The target is a bacterial restriction endonuclease.

Target sequence: MKGQLKFSPIEMNNQFSSLLRDRDWNESRVSYWVTRSEKLIRSTIPLSPDAQKKEIEAAGEEPIFSYNQTDFVKDRVAIEVQFGKYAFVAYDLFVKHLAFYVRDQIDVGIEILPMKSLQAEMSSGPGYYEGELYNVIRNGRGVPAVPLVMIGIAP

Starting binder sequence: MRFRVYLDDAPDPDSRGLEFDYRDGELIIYNPGEDEPLEVLTPEDIRGHAFLAVTFDANGRAHVERLDN

Modelled complex:
Amino acid sequence: MKGQLKFSPIEMNNQFSSLLRDRDWNESRVSYWVTRSEKLIRSTIPLSPDAQKKEIEAAGEEPIFSYNQTDFVKDRVAIEVQFGKYAFVAYDLFVKHLAFYVRDQIDVGIEILPMKSLQAEMSSGPGYYEGELYNVIRNGRGVPAVPLVMIGIAP
Amino acid sequence: MRFRVYLDDAPDPDSRGLEFDYRDGELIIYNPGEDEPLEVLTPEDIRGHAFLAVTFDANGRAHVERLDN
Repeated sequence: MKGQLKFSPIEMNNQFSSLLRDRDWNESRVSYWVTRSEKLIRSTIPLSPDAQKKEIEAAGEEPIFSYNQTDFVKDRVAIEVQFGKYAFVAYDLFVKHLAFYVRDQIDVGIEILPMKSLQAEMSSGPGYYEGELYNVIRNGRGVPAVPLVMIGIAP
Repeated sequence: MRFRVYLDDAPDPDSRGLEFDYRDGELIIYNPGEDEPLEVLTPEDIRGHAFLAVTFDANGRAHVERLDN
């Protein structure tokens, strides 16, 4: 039975969340300002949020507030364990881990997800390791531009 | 920093888990509570992306295979 996950993804995520939070893994947020001007976005990405806002306003554009949030960051490591119904591995990799890395909040993103053999025993169709590995490799070497460890869990 | 992730609902002697130590840019992976590394990922391995497959034997011990080292 240990190789079969018969629990709901919600219950598994609650247990995982509780264990990590008890060990001082914290929810974290990076904030930034966006605009419709591609050129202005490119020039402001490396700036602090306050500097982004000021430069966008100085250019006569409207700054729009945005943020990315992740649940488990500690000592420059971000962890995502993806047993959810609609696993968002691409969002984790290309948006969340990258946003925190670019803002110098983490050194490495860790993504843990079920291999197909384990995913087949879950109550919904979450993303599975082999499929997301294919997606990452298909995007090319060095993409996403974040130091990354992907771990597939088999039964 | 050394930390554990358990992949079953309760940690016990036959729970599936991994232990990590992130220090000096390296990520070292162990079976929980053990000193012998299953895998050592260098900063270059991590920057180039590390892809690992983990299986558990009947005793709940992890075995790690690295893709395309």

Nothing here is measured in a lab: every structure and every outcome is a computer prediction.

Where does L7M+L41F+V54Y stand in predicted binding relative to the baseline, the best design so far and for now the starting one? Far behind, with no reliable pose. The binder's Leu7, Leu41 and Val54 originally rest on the target's Ile153, Val149 and Ile151, and Val54 pairs its backbone with target Gly152 and Ala154. Bulkier side chains may crowd this strand pairing, but no single substitution can be blamed.

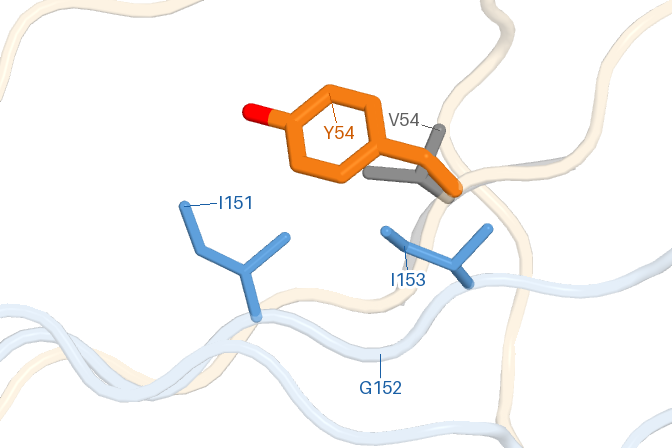
V54Y is shown near target Ile151, Gly152 and Ile153, with the old side chain gray, the new one orange and target residues blue. Throughout, dashed lines are the polar contacts of just the one model drawn; the text counts only contacts that most of the models share.

How does R16V+I46G+H49V compare in predicted affinity? It falls far short, again without a dependable pose. In the baseline, binder Arg16 only grazes the target, but Ile46 lies against target Val108, Pro147 and Val149, and binder His49 hydrogen-bonds to the backbone of target Pro144 and Val146. Stripping both anchors is a plausible cause.

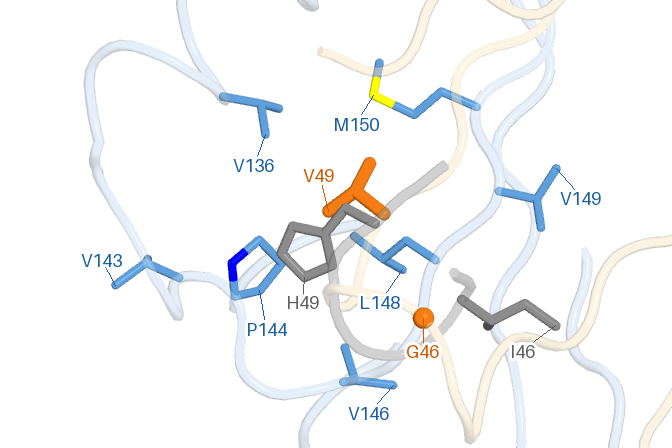
H49V and I46G are shown with target residues including Val143, Pro144, Val146, Leu148 and Val149.

What is the predicted effect of F56D on binding? Negative. Binder Phe56 brushes target Ile153, Ala154 and Pro155, whereas the aspartate only skims Gly152. The pose shifts, and binder Leu7, Tyr22 and Leu27 lose hydrophobic contacts while others form. Perhaps the ring supports the binder's own fold.

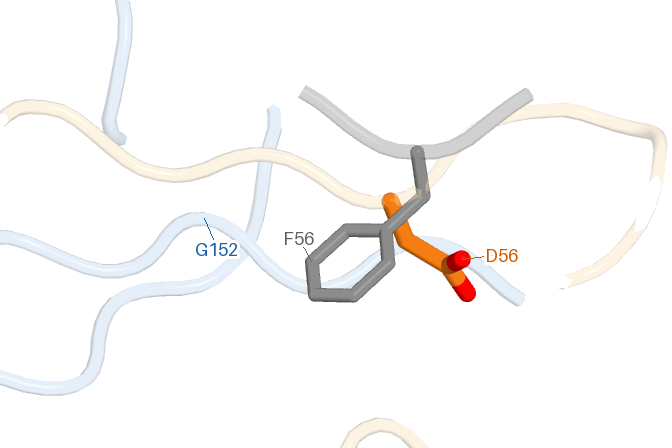
F56D is shown beside target Gly152, with the old binder laid onto the new pose.

Where does F51H stand in modelled binding? About level with the baseline. Binder Phe51 sits against target Leu133, Val136 and Met150, and histidine keeps Leu133 and Met150. A smaller, more polar ring seems tolerable here, but the baseline stays.

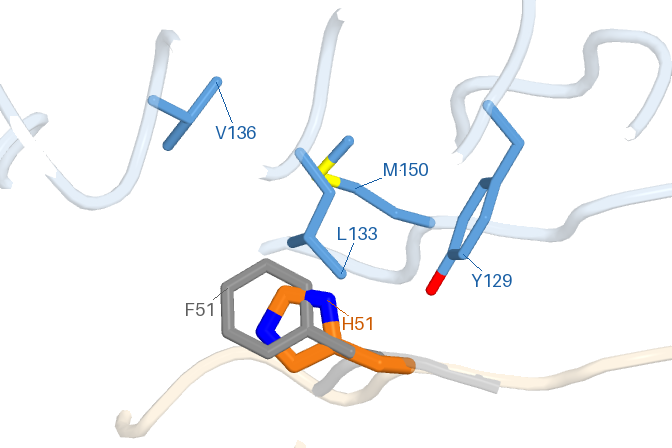
F51H is shown among target Tyr129, Leu133, Val136 and Met150.

How does F51Y compare in predicted affinity? It outperforms the baseline and replaces it. Like histidine, tyrosine keeps target Leu133 and Met150 and lets go of Val136, so local contacts do not explain the gain. Elsewhere, binder Tyr6 reaches target Gln15, and binder Asp9 meets target Glu11 and hydrogen-bonds to the backbone of Ser8, which may contribute.

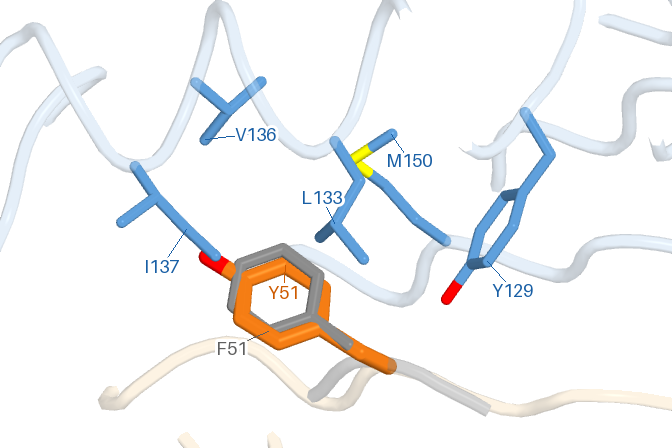
F51Y is shown with target Tyr129, Leu133, Val136, Ile137 and Met150.

What does L7P do to predicted binding? It weakens it. In the new baseline, binder Leu7 nestles against target Phe83 and Ile153, while proline merely grazes target Phe7. Proline has less reach and constrains the backbone, which probably pulls this loop off its hydrophobic patch.

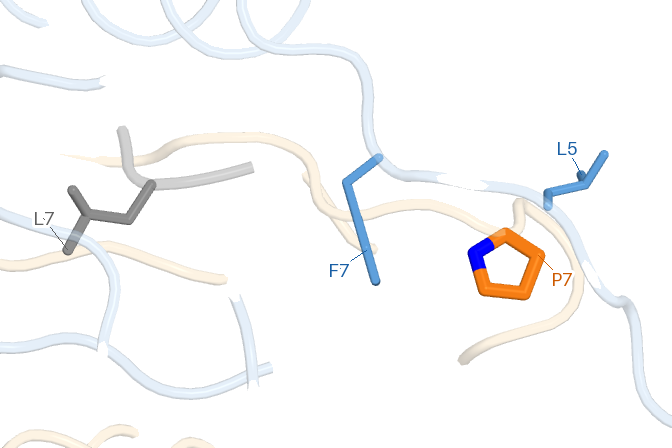
L7P is shown near target Leu5 and Phe7, with the old binder laid onto the new pose.

Where does Y6F stand in computed binding? Behind the baseline. Binder Tyr6 touches target Gln15 and Leu19, and phenylalanine retains only Leu19. The hydroxyl may suit the polar glutamine, at least in this version of the binder.

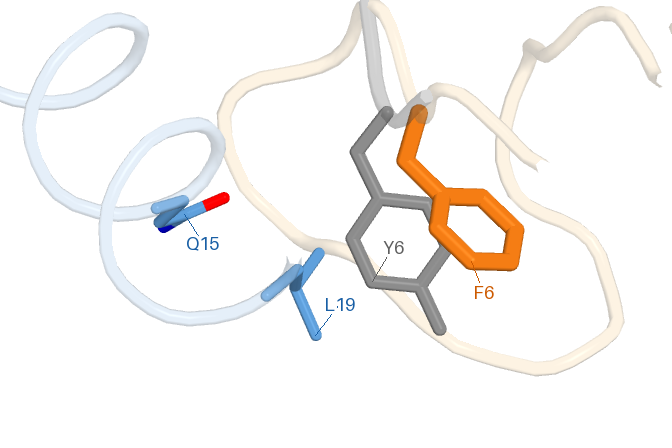
Y6F is shown next to target Gln15 and Leu19.

How does Y22F compare in expected affinity? It falls far short. Either ring at binder position 22 lies against target Val77, Asp107 and Val108, so packing here does not account for the drop. The lost hydroxyl may matter, since Tyr22 hydrogen-bonds to target Asp107 in the L7P model, though not in the baseline. Binder Tyr6 and Asp9 also lose contacts.

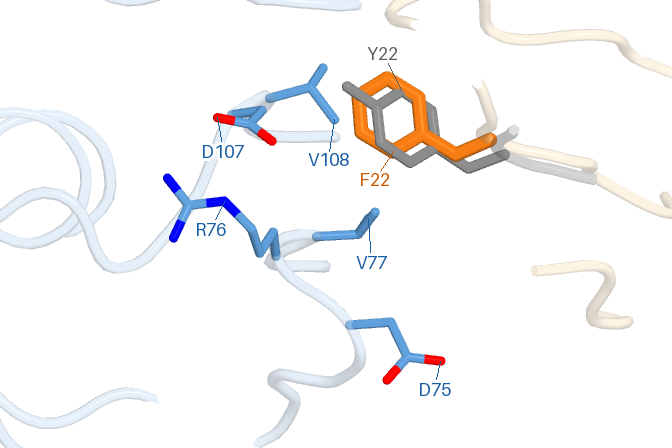
Y22F is shown with target Asp75, Arg76, Val77, Asp107 and Val108.

What is the modelled effect of P11E on binding? Negative. Binder Pro11 lightly touches target Gln15, and glutamate finds no lasting partner. Nearby, binder Asp9 loses its hold on target Phe7 and Ser8, suggesting that the rigid proline helps position the loop.

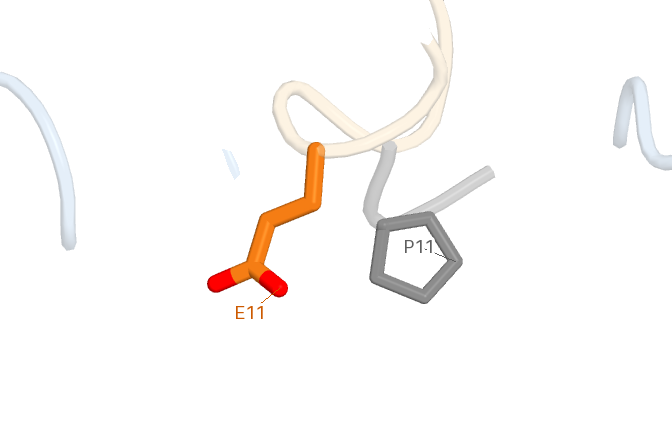
P11E is shown with the old binder laid onto the new pose, and no target residue is close enough to draw.

Where does Y6T+L27V+A50V stand in predicted binding? Roughly level, so the baseline is kept. Binder Thr6 only skims the target helix that tyrosine rested on, and binder position 27 trades target Ile110 and Val149 for Val108. Binder Val50 preserves alanine's contact with target Val149 and its backbone bonds to Leu148 and Met150. The set is tolerated, though gains and losses could be cancelling.

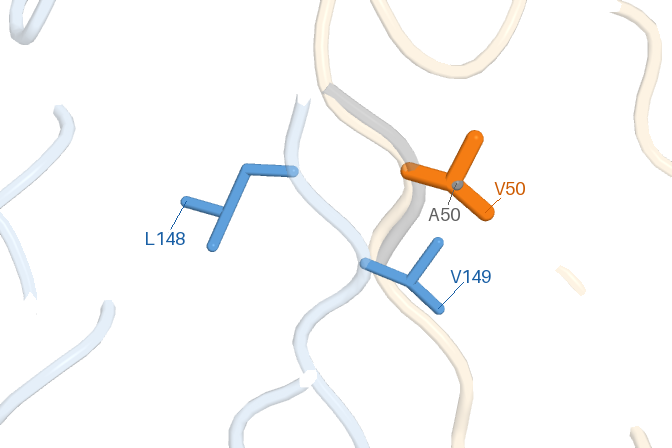
A50V is shown against target Leu148 and Val149.

How does L7F compare in modelled affinity? It matches the baseline closely and is not kept. The binder's new ring retains target Phe83 and Ile153 and adds Ile112, but binder Asp9 and Val54 give up contacts. The patch apparently accepts a larger hydrophobic group without rewarding it.

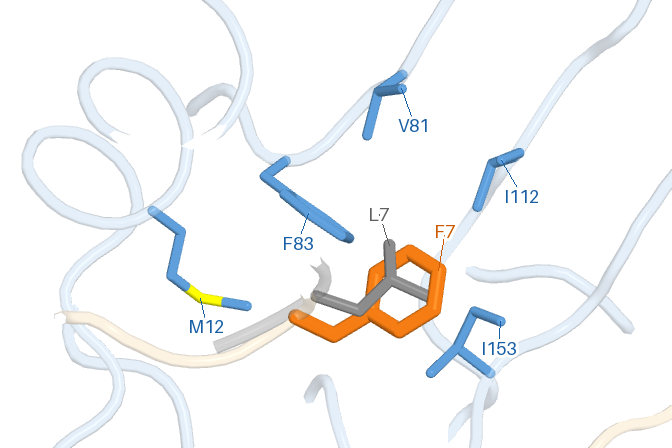
L7F is shown among target Met12, Val81, Phe83, Ile112 and Ile153.

What is the predicted effect of A53Y on binding? Neutral, and the baseline stands. Alanine and tyrosine at binder position 53 both touch target Met115. The ring finds no new partner, so there seems to be room to spare.

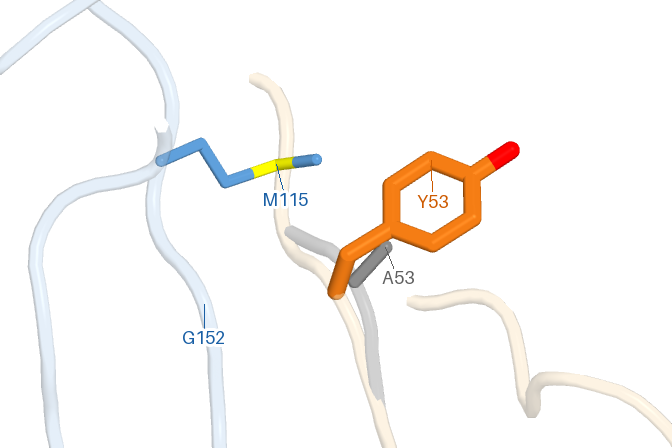
A53Y is shown near target Met115 and Gly152.

Where does L52E stand in computed binding? Far behind. Like leucine, the binder's glutamate makes backbone hydrogen bonds to target Tyr129, Met150 and Gly152 and lies against Ile151. The contacts persist but their chemistry changes: a carboxylate pressed onto a hydrophobic strand probably sheds water with nothing to repay the cost.

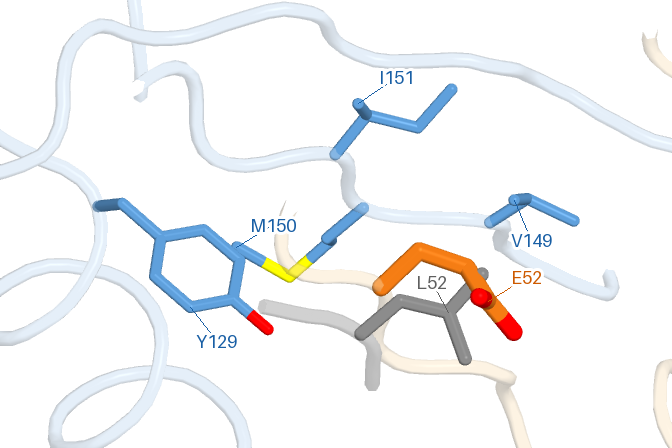
L52E is shown with target Tyr129, Val149, Met150 and Ile151.

How does I46G+Y51A+L52F compare in predicted affinity? It falls far short, and no trustworthy pose emerges. The binder loses Ile46's grip around target Val108 and Val149 and Tyr51's contact with target Leu133 and Met150, while a larger ring must fit beside target Ile151. Both variants containing I46G lose their pose, but neither isolates it.

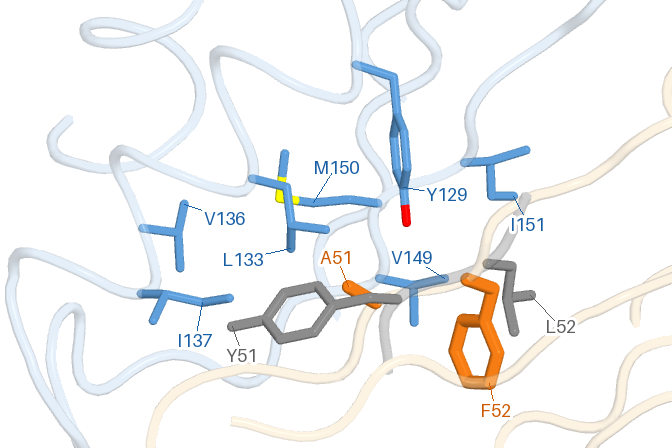
L52F and Y51A are shown with target residues including Tyr129, Leu133, Met150 and Ile151.

What does Y6F+G17A+A53R do to predicted binding? It improves it, and all three substitutions join F51Y in the new baseline. Binder Phe6 keeps target Leu19 but not Gln15, binder position 17 still makes no steady contact, and binder Arg53 touches target Met115 as alanine did. The new contacts lie elsewhere, pairing binder Tyr22 with target Asp107 through a hydrogen bond, Leu52 with target Val149, and Thr55 with target Ala154. Since Y6F alone is unfavorable, the gain presumably involves G17A, A53R or the combination.

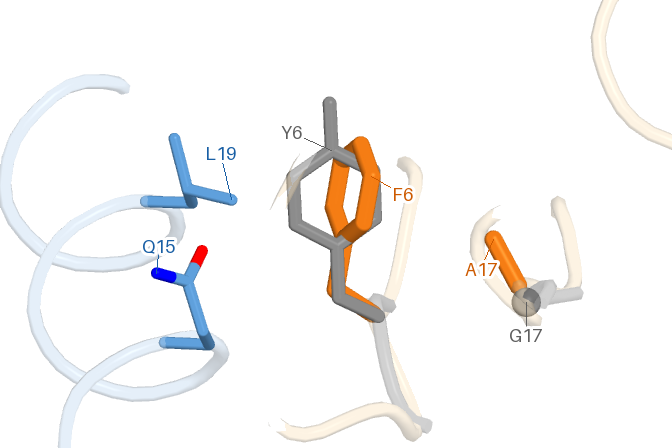
Y6F and G17A are shown with target Gln15 and Leu19.

Where does R4P+D21E+Y51R stand in modelled binding? Far behind. Binder Tyr51 now rests on target Leu133, Ile137 and Met150, and arginine keeps only Leu133. Binder position 21 stays clear of the target, while position 4 goes from grazing target Leu20 to touching Arg23. Binder Met1 also leaves target Trp25, Lys74 and Asp75. Either a proline disturbing the first strand or a charge on the hydrophobic patch could be responsible.

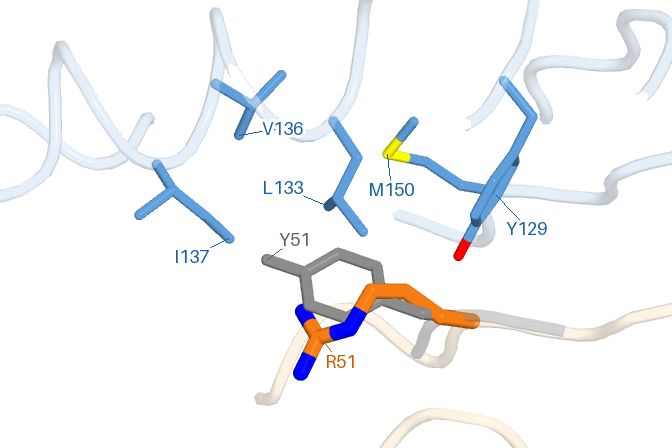
Y51R is shown among target Tyr129, Leu133, Val136, Ile137 and Met150.

How does P11R compare in expected affinity? It falls short. Binder Pro11 now sits against target Gln15, whereas arginine only brushes Glu11 and Gln15, and binder Asp9 loses target Ser8, Glu11 and Met12. With both charges faring worse here, proline's shaping of the loop is the likelier explanation.

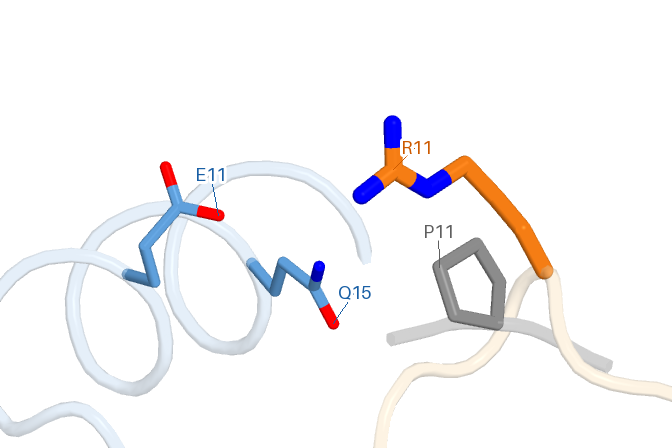
P11R is shown near target Glu11 and Gln15.

The best design overall carries Y6F+G17A+F51Y+A53R and is predicted to bind far better than the starting one.

Final binder sequence: MRFRVFLDDAPDPDSRALEFDYRDGELIIYNPGEDEPLEVLTPEDIRGHAYLRVTFDANGRAHVERLDN

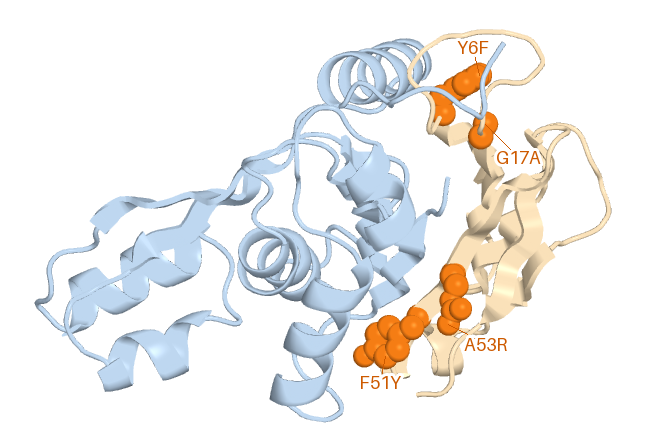
The whole final complex is shown with the target pale blue, the binder pale orange and the side chains that differ from the start as orange spheres.

What, then, does this target want? The predictions favor a binder that pairs its backbone with the target strand from Leu148 to Ala154, through binder positions 46, 50, 52 and 54, and covers that strand with hydrophobic side chains such as Ile46, Leu52 and Val54. At binder position 51 they favor a ring against target Leu133 and Met150, with tyrosine the best tried. Binder position 22 prefers tyrosine, whose hydroxyl can reach target Asp107, and position 7 takes leucine or phenylalanine against target Phe83 and Ile153. The best model also retains binder Met1 and Phe3 on target Trp25, and binder His49 on the target loop around Pro144, though none of these is tested alone.

Binder position 53 accepts varied side chains, and position 6 depends on its context. The predictions argue against proline at binder position 7, an acidic residue at 52 or 56, a charge in place of Pro11, removing the hydroxyl of Tyr22, and altering several anchors along the paired strand at once.